Our starting design is an antibody Fv, modelled against a DUF7662 domain-containing protein from Chloroflexota. It sits on a largely helical patch of that target, with loops from both VH and VL.

Here is the target: MMAGKYTPLENYLRDLPTTQREITLSFQQIEKILNSNLPSSAYEDRRWWDHEKEGNHVNGRSWTNAGWKIDEVNFKKEQVKLVRVG

And here is the starting design: VH: QVQLQQWGAGLLKPSETLSLTCAVYGGSFSGYYWSWIRQPPGKGLEWIGEIFDNGSTTYNPSLKSRVTMSVDTSKNQFSLKVSSVTAADTAVYFCARVDFDDLNMDVWGKGTTVTVSS VL: QSVLTQPPSASGTPGQRVSISCSGSSSNLEGNAVWWYQQLPGTAPKLLIFIRRGEPSGVPDRFSGSKSGTSASLAISGLRSEDEADYYCAALEDETSVRVFGTGTKVTVL

Here is the predicted structure of the unmutated complex.
């Protein structure tokens, strides 16, 4: 398990009860979990949330590694809905 | 440090297909968007589109029907094709790197002049 | 495609302050970042400054920027001859991630 900026979010999602199939987090709640700011693209660009890629894309690996995927991003409310994969 | 080198045919006839390539040196290809921008003589910048290293594209809606972009990750290259060119496609074409987190176009190629004869 | 409007030119004498406006819409500048690119004659553009969430970043001392509602502004204080260039604002369109550039402003140092 590689340590990184998004490891706290991975751990948070991994620790959720297995019966919980979805969660909505505000961007500010995520920043609190990370103890760090999200980049501006997270607040403005859906593509930041969608890219789960090889190489140096650490954000998608965080929730994907925990068994979650992005379902909705609401930029007006500054919220993201995640759902369990599988 | 990171440098973009671009090339392609500079003189085209109407109806031909413009084809440009941009190679990335001195840095990672993965984890960035790669963009094409053009500038007609004496005019402003027009964004053409950008492509992520997995092939996912976003195009300028006004050009989308004629534009195709692609990546070749084995060569650290990305390419632009514009079909059915006219004199309106005469411009300097730039490639640029776009940072994933802040969306800055932080490295630019030097430009390739493309002229479409009338 | 260009939905960001700038004045076509601006000028000043050395040492003066010059401001460039950038007018957009609720679908691009409102709530989103603005970028400013400088293009010296015969060269590719380069990123000068960007402003997100009201906070400027990457700022050389003499350049400042602001954003309010659907408008943005770049200011050059202590104008110098090397500031003579074309300046472009840029933003993303909501929901589509389409980039838009401003119409460009030629700054002349008299």
């Amino acid at each position: 398990m590689m340590a990184g900026k998004y490891t706290p979010l991975e751990n948070y999602l991994r620790d959720l009860p297995t019966t919980q199939r979805e969660i909505t987090l505000s961007f500010q709640q995520i920043e609190k979990i990370l103890n760090s700011n999200l980049p501006s693209s997270a607040y403005e660009d859906r593509r930041w949330w969608d890219h789960e890629k090889e190489g140096n894309h650490v954000n998608g690996r965080s929730w994907t590694n925990a068994g979650w995927k992005i379902d909705e991003v609401n930029f007006k409310k500054e919220q993201v809905k995640l759902v369990r994969v599988g | 440090q990171v440098q973009l080198q671009q090339w392609g045919a500079g003189l085209l006839k109407p109806s031909e297909t413009l084809s440009l390539t941009c190679a990335v040196y001195g840095g990672s290809f993965s984890g960035y968007y790669w963009s094409w921008i053009r500038q007609p003589p004496g005019k402003g910048l027009e964004w053409i589109g950008e492509i992520f290293d997995n092939g996912s594209t976003t195009y300028n809606p006004s050009l989308k029907s004629r534009v195709t972009m692609s990546v070749d990750t084995s060569k650290n290259q990305f390419s632009l094709k514009v079909s059915s060119v006219t004199a309106a496609d005469t411009a300097v074409y730039f490639c640029a790197r776009v940072d994933f987190d802040d969306l800055n176009m932080d490295v630019w190629g030097k430009g390739t002049t493309v002229t479409v004869s009338s | 495609q260009s939905v960001l409007t700038q004045p076509p030119s601006a000028s000043g004498t050395p040492g003066q302050r010059v401001s460039i406006s950038c007018s957009g819409s609720s679908s691009n500048l409102e709530g989103n970042a603005v970028w400013w690119y400088q293009q010296l004659p015969g060269t590719a553009p380069k990123l000068l400054i960007f402003i997100r969430r009201g906070e400027p970043s990457g700022v050389p001392d003499r350049f400042s920027g602001s954003k309010s509602g659907t408008s943005a502004s770049l200011a050059i204080s202590g104008l110098r001859s090397e500031d003579e260039a074309d300046y472009y604002c840029a933003a993303l369109e909501d929901e589509t991630s389409v980039r838009v550039f401003g119409t460009g402003t030629k700054v002349t140092v008299l």

Numbering runs sequentially along each chain, not by an antibody scheme. Every structure and every effect on binding that I describe comes from computation, with no experiment behind it.

VH Y33 and F52 lie against target H51, VH E50 forms a salt bridge with target R47, and VH F100 and D101 meet target S41 and W48. The VL loops run along target S40, Y43, E44 and D45. We compare each mutant with the reference, meaning the best design so far.

We begin with VH D101P. So, this mutant versus the reference: the mutant is predicted to bind more weakly. The aspartate, in CDR-H3, rests on target P39 and hydrogen-bonds to W48, while its backbone bonds to S41. Proline has no amide hydrogen and restricts the backbone, which could disturb that arrangement, though the mutant has no reliable pose to check.

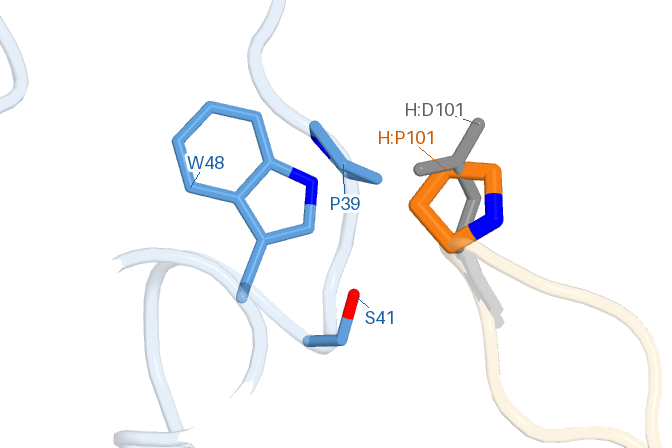
VH D101P, with the old side chain gray, the new one orange, and target P39, S41 and W48 blue. Each close-up shows one of several predicted models, with close polar atoms joined by dashes; only those that persist from model to model count as bonds in the text.

Next is VH Y33E, in CDR-H1. All told, this mutant is expected to bind the target more weakly. The tyrosine lies against target R47 and H51 and hydrogen-bonds to the histidine. Glutamate might seem a natural partner for arginine, but the model cannot place the mutant with confidence. Presumably a charge does not make up for the ring.

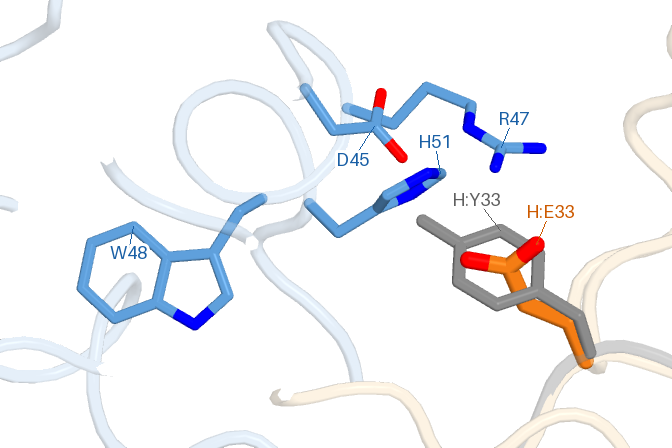
VH Y33E, laid onto the earlier design's pose, with target D45, R47, W48 and H51.

Now take VH G31P with VL S97K. Of the two, reference and mutant, the better predicted binder is the reference. The glycine only grazes target N56 and H57, whereas the serine, in CDR-L3, hydrogen-bonds to target D45 and leans on R47. Lysine would put positive charge beside that arginine, and proline might strain CDR-H1. The pose is uncertain, and either could be responsible.

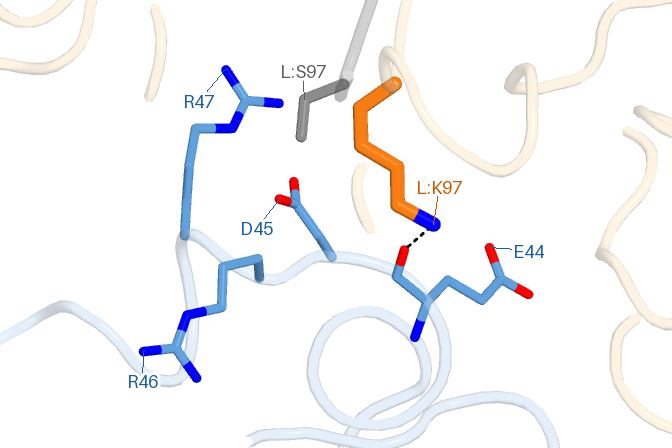
VL S97K beside target E44, D45, R46 and R47.

What about VH Y33H? Per the model, binding moves downward from the reference. Histidine keeps an aromatic ring, but a smaller one, which may not cover target R47 and still reach H51 as tyrosine does. No dependable pose emerges to confirm that.

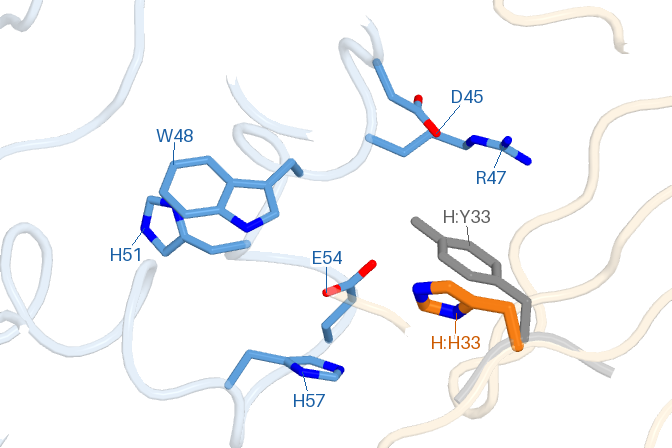
VH Y33H among target residues including R47, W48 and H51.

Then we have VH D101N with VL R52L. With both present, the predicted hold on the target stays about the same, so we keep the reference. Asparagine retains the contacts with target P39 and S41 and adds a backbone bond to S40, but loses the bond to W48. Leucine, in CDR-L2, gives up a hydrogen bond to target S40 and rests against S40 and E44. Among the changes elsewhere, VL R53 gains a salt bridge to target E78. Gains and losses may simply cancel.

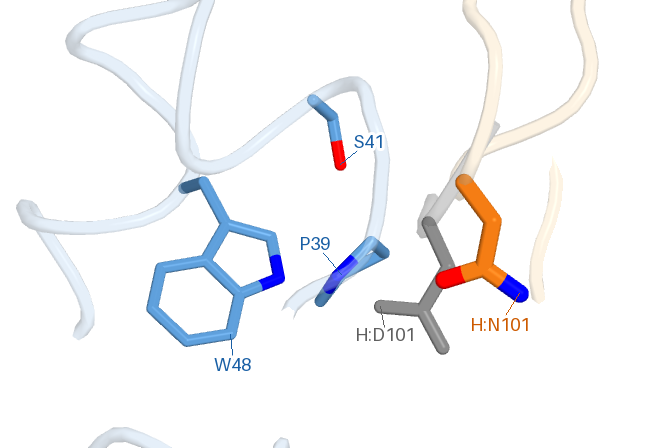
VH D101N with target P39, S41 and W48.

Over in CDR-H2 comes VH F52I. So, mutant versus reference: the mutant's computed binding is weaker. Phenylalanine lies against two target histidines, H51 and H57. Isoleucine is also hydrophobic, but its branched shape probably fits those rings less well than a flat face, although its placement is unresolved.

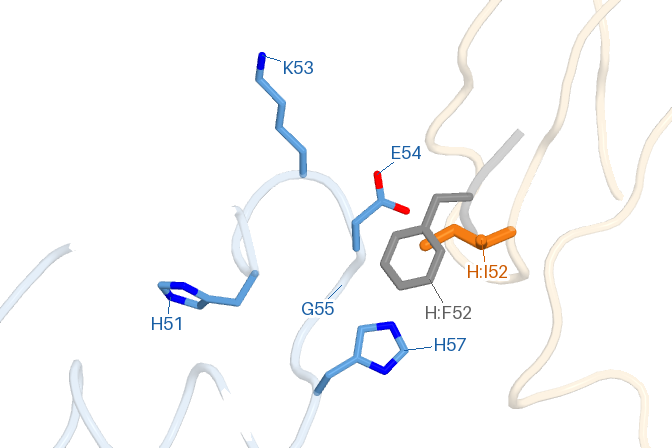
VH F52I near target H51, K53, E54, G55 and H57.

Further along that loop is VH T58I. All told, the mutant binds more weakly in the model. Threonine makes only glancing contact with target R47, and the mutant has no trustworthy pose, so the contacts do not explain this one.

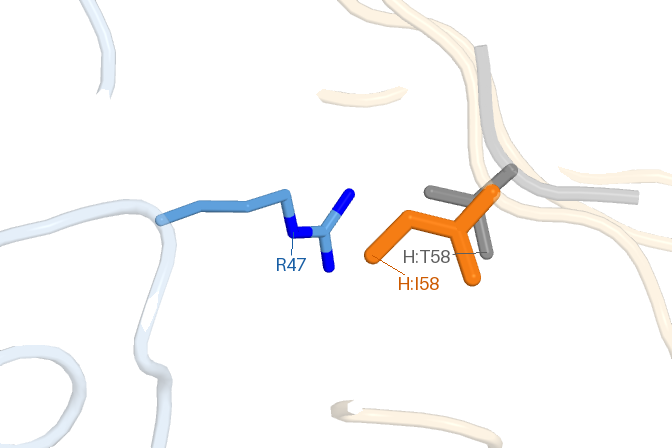
VH T58I beside target R47.

Back in CDR-H3, consider VH D102L. Of the two designs, neither is predicted to be the better binder, and the reference stays. Aspartate skims target S40 and S41, and leucine skims just S40. This side chain seems too peripheral for its charge to matter much.

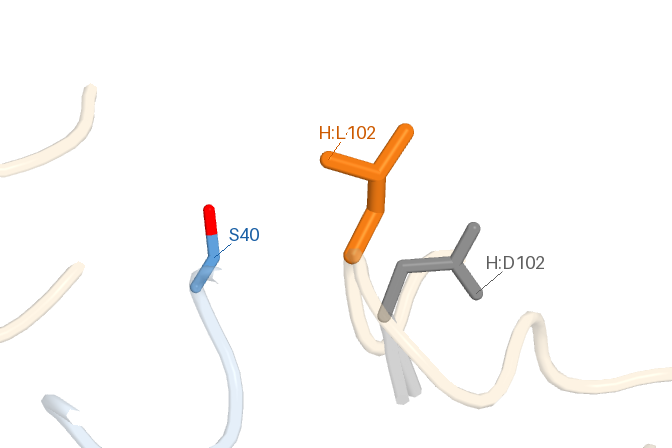
VH D102L beside target S40.

The next mutant pairs VH Y32S with VH D101G. Per the model, binding falls relative to the reference. The tyrosine hardly meets target H57, while the aspartate engages P39, S41 and W48. Glycine could make CDR-H3 too flexible, or serine could leave CDR-H1 less well supported. The pose is unsettled, and we cannot separate the two effects.

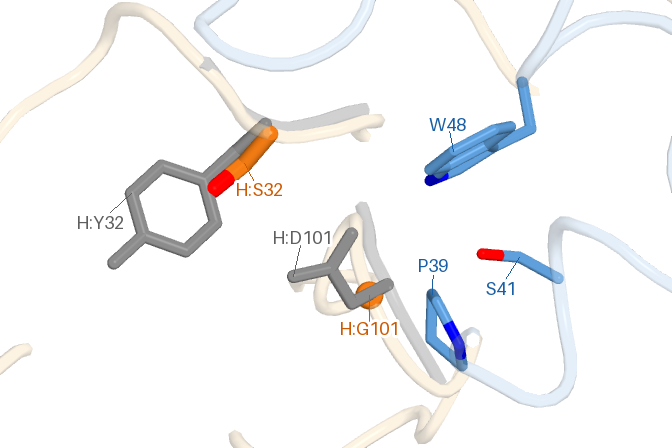
VH D101G and VH Y32S with target P39, S41 and W48.

Now VH F52Q. Provided this substitution is present, the binder's hold is expected to loosen. The model finds no firm placement for the mutant. Since both polar glutamine and hydrophobic isoleucine fall short, I infer that target H51 and H57 favor an aromatic neighbor.

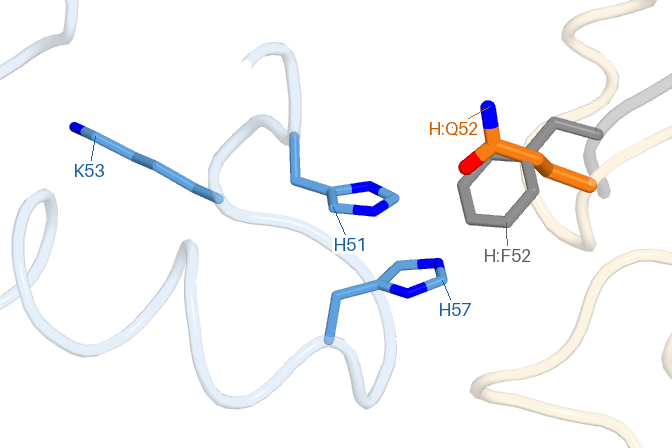
VH F52Q with target H51, K53 and H57.

Here is VH Y33Q together with VL S97K. So, against the reference: weaker predicted binding. Both original residues touch target R47, and they hydrogen-bond to target H51 and D45 respectively. Removing a ring and adding a positive charge could each unsettle that region, but we have no secure pose, and neither substitution is tested alone.

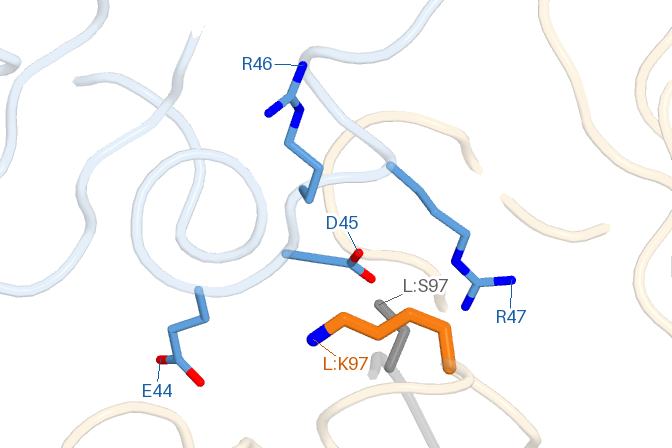
VL S97K with target E44, D45, R46 and R47.

We turn to VH Y33R. All told, this mutant is computed to bind less strongly. Its pose is uncertain, and arginine could repel target R47. But glutamate and histidine also lose ground here, so the likelier common cause is the loss of tyrosine's fit against target R47 and H51.

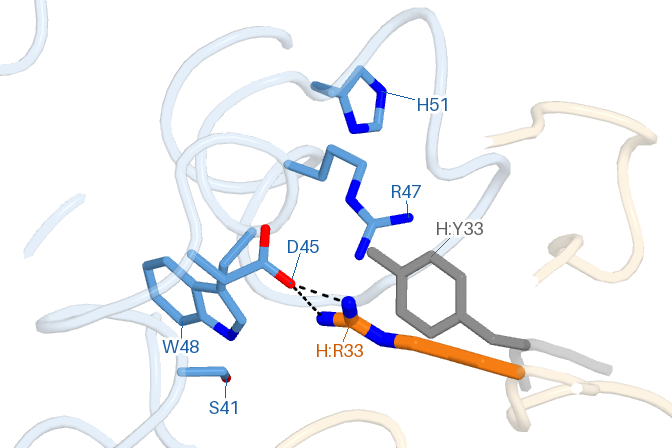
VH Y33R amid target S41, D45, R47, W48 and H51.

In CDR-L1, we have VL N32R. Of the two, reference and mutant, the better predicted binder is the mutant, by a wide margin. Asparagine scarcely reaches target E44. Arginine lies along that glutamate, forms a salt bridge with it and hydrogen-bonds to its backbone, so length and positive charge both appear useful. VL A33 also settles against target E44, VL R52 against target Y43, and VH F100 against target H57. This mutant becomes the reference, and we carry VL R32 forward.

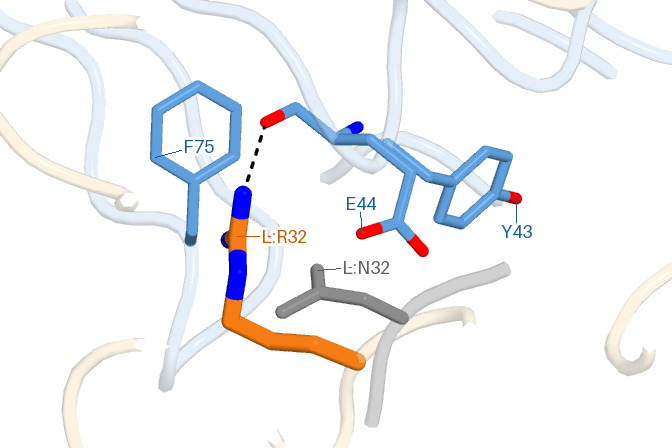
VL N32R with target Y43, E44 and F75.

On that background comes VH S56N. Per the model, binding moves neither up nor down to any real degree. The serine, in CDR-H2, brushes target H51, while asparagine rests on target K53 and bonds to its backbone. Perhaps that bond only repays the cost of displacing water. The reference keeps its serine.

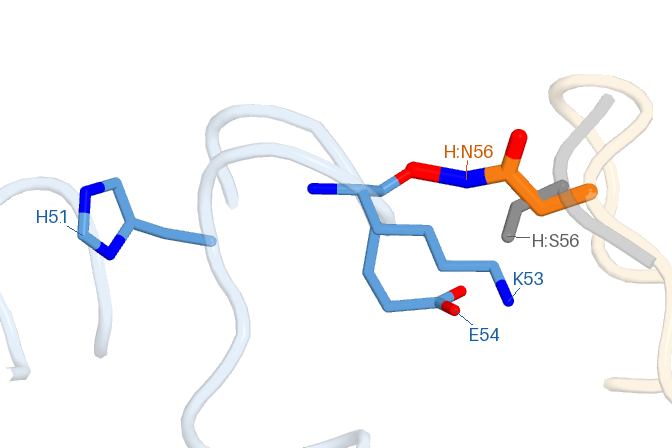
VH S56N near target H51, K53 and E54.

Now combine VH E50K with VL S97G. With these present, the predicted hold loosens greatly, and no convincing pose remains. Lysine replaces the salt bridge to target R47 with a like charge, and glycine removes the small polar side chain lying by target D45 and R47. Both are plausible costs, and we cannot apportion them.

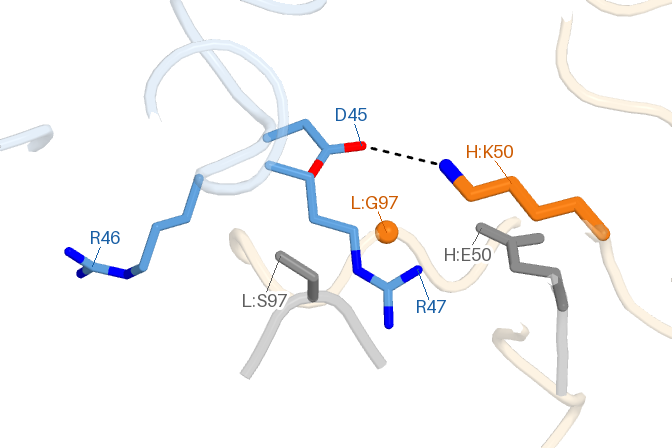
VL S97G and VH E50K with target D45, R46 and R47.

Next, VH F100Y with VL D94S. So, mutant versus reference: the mutant is predicted to bind more tightly, and becomes our reference with both substitutions. Tyrosine keeps phenylalanine's contacts with target S41, W48 and H57. In CDR-L3, the aspartate only skirts target R46, F75 and K76, whereas serine bonds to the backbone of E44, pairs backbone to backbone with R46 and rests on F75.

VL E95 also meets target F75, and VL S97 gains a hydrogen bond to target R47, although VH D101 loses its bond to target W48. The smaller serine may let the loop sit closer, but the credit belongs to the pair.

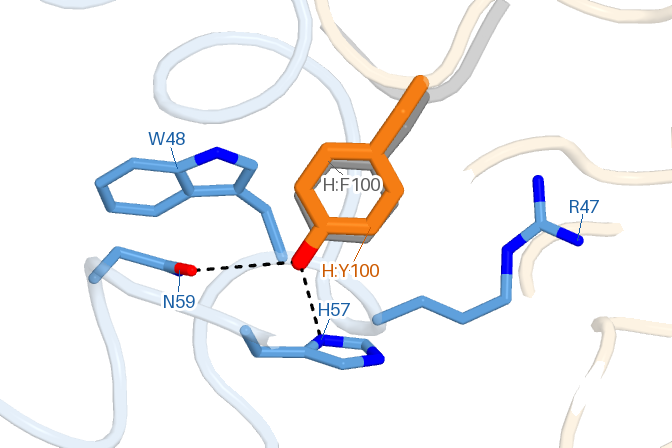
VH F100Y with target R47, W48, H57 and N59.

Then take VH Y100F with VL S97G. All told, this mutant is predicted to bind far more weakly, and the reference stands. Phenylalanine makes the same contacts as tyrosine. Glycine loses the hydrogen bonds to target D45 and R47 and is left just grazing the arginine, while VL L92 gains contact with target E44. That points toward the missing serine, though this pair does not isolate it.

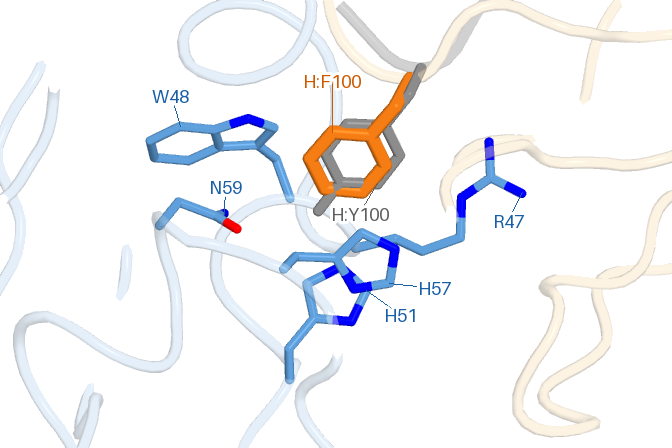
VH Y100F with target R47, W48, H51, H57 and N59.

The best design of the series therefore carries VL N32R, VL D94S and VH F100Y. Its predicted binding is far better than that of the start, and its modelled interface is moderately confident.

Here is its sequence: VH: QVQLQQWGAGLLKPSETLSLTCAVYGGSFSGYYWSWIRQPPGKGLEWIGEIFDNGSTTYNPSLKSRVTMSVDTSKNQFSLKVSSVTAADTAVYFCARVDYDDLNMDVWGKGTTVTVSS VL: QSVLTQPPSASGTPGQRVSISCSGSSSNLEGRAVWWYQQLPGTAPKLLIFIRRGEPSGVPDRFSGSKSGTSASLAISGLRSEDEADYYCAALESETSVRVFGTGTKVTVL

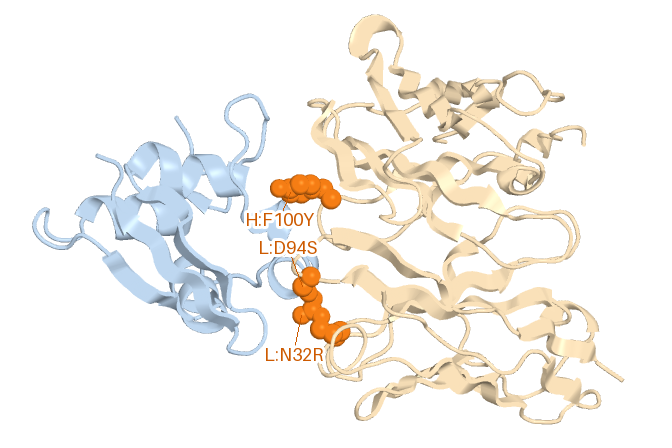
The whole final complex, with the target pale blue, the binder pale orange and the side chains that differ from the start as orange spheres.

So what does this target want from a binder? The predictions favor a long, positive side chain at VL 32, facing target E44. Around target D45 and R47, they favor tyrosine at VH 33 and, judging from paired substitutions, glutamate at VH 50 and serine at VL 97. They favor an aromatic ring at VH 52 against target H57. Tyrosine at VH 100, against target W48 and H57, is favored jointly with a small serine at VL 94, near target R46 and F75. At VH 101, aspartate, or perhaps asparagine, preserves the backbone bonds to target S40 and S41.

VH 56 and VH 102 tolerate the substitutions we have seen. Elsewhere, the predictions argue against replacing VH Y33 or F52, against isoleucine at VH 58 and against proline at VH 101. On the less direct evidence of pairs, they also argue against glycine at VH 101 or VL 97, and against placing lysine beside target R47.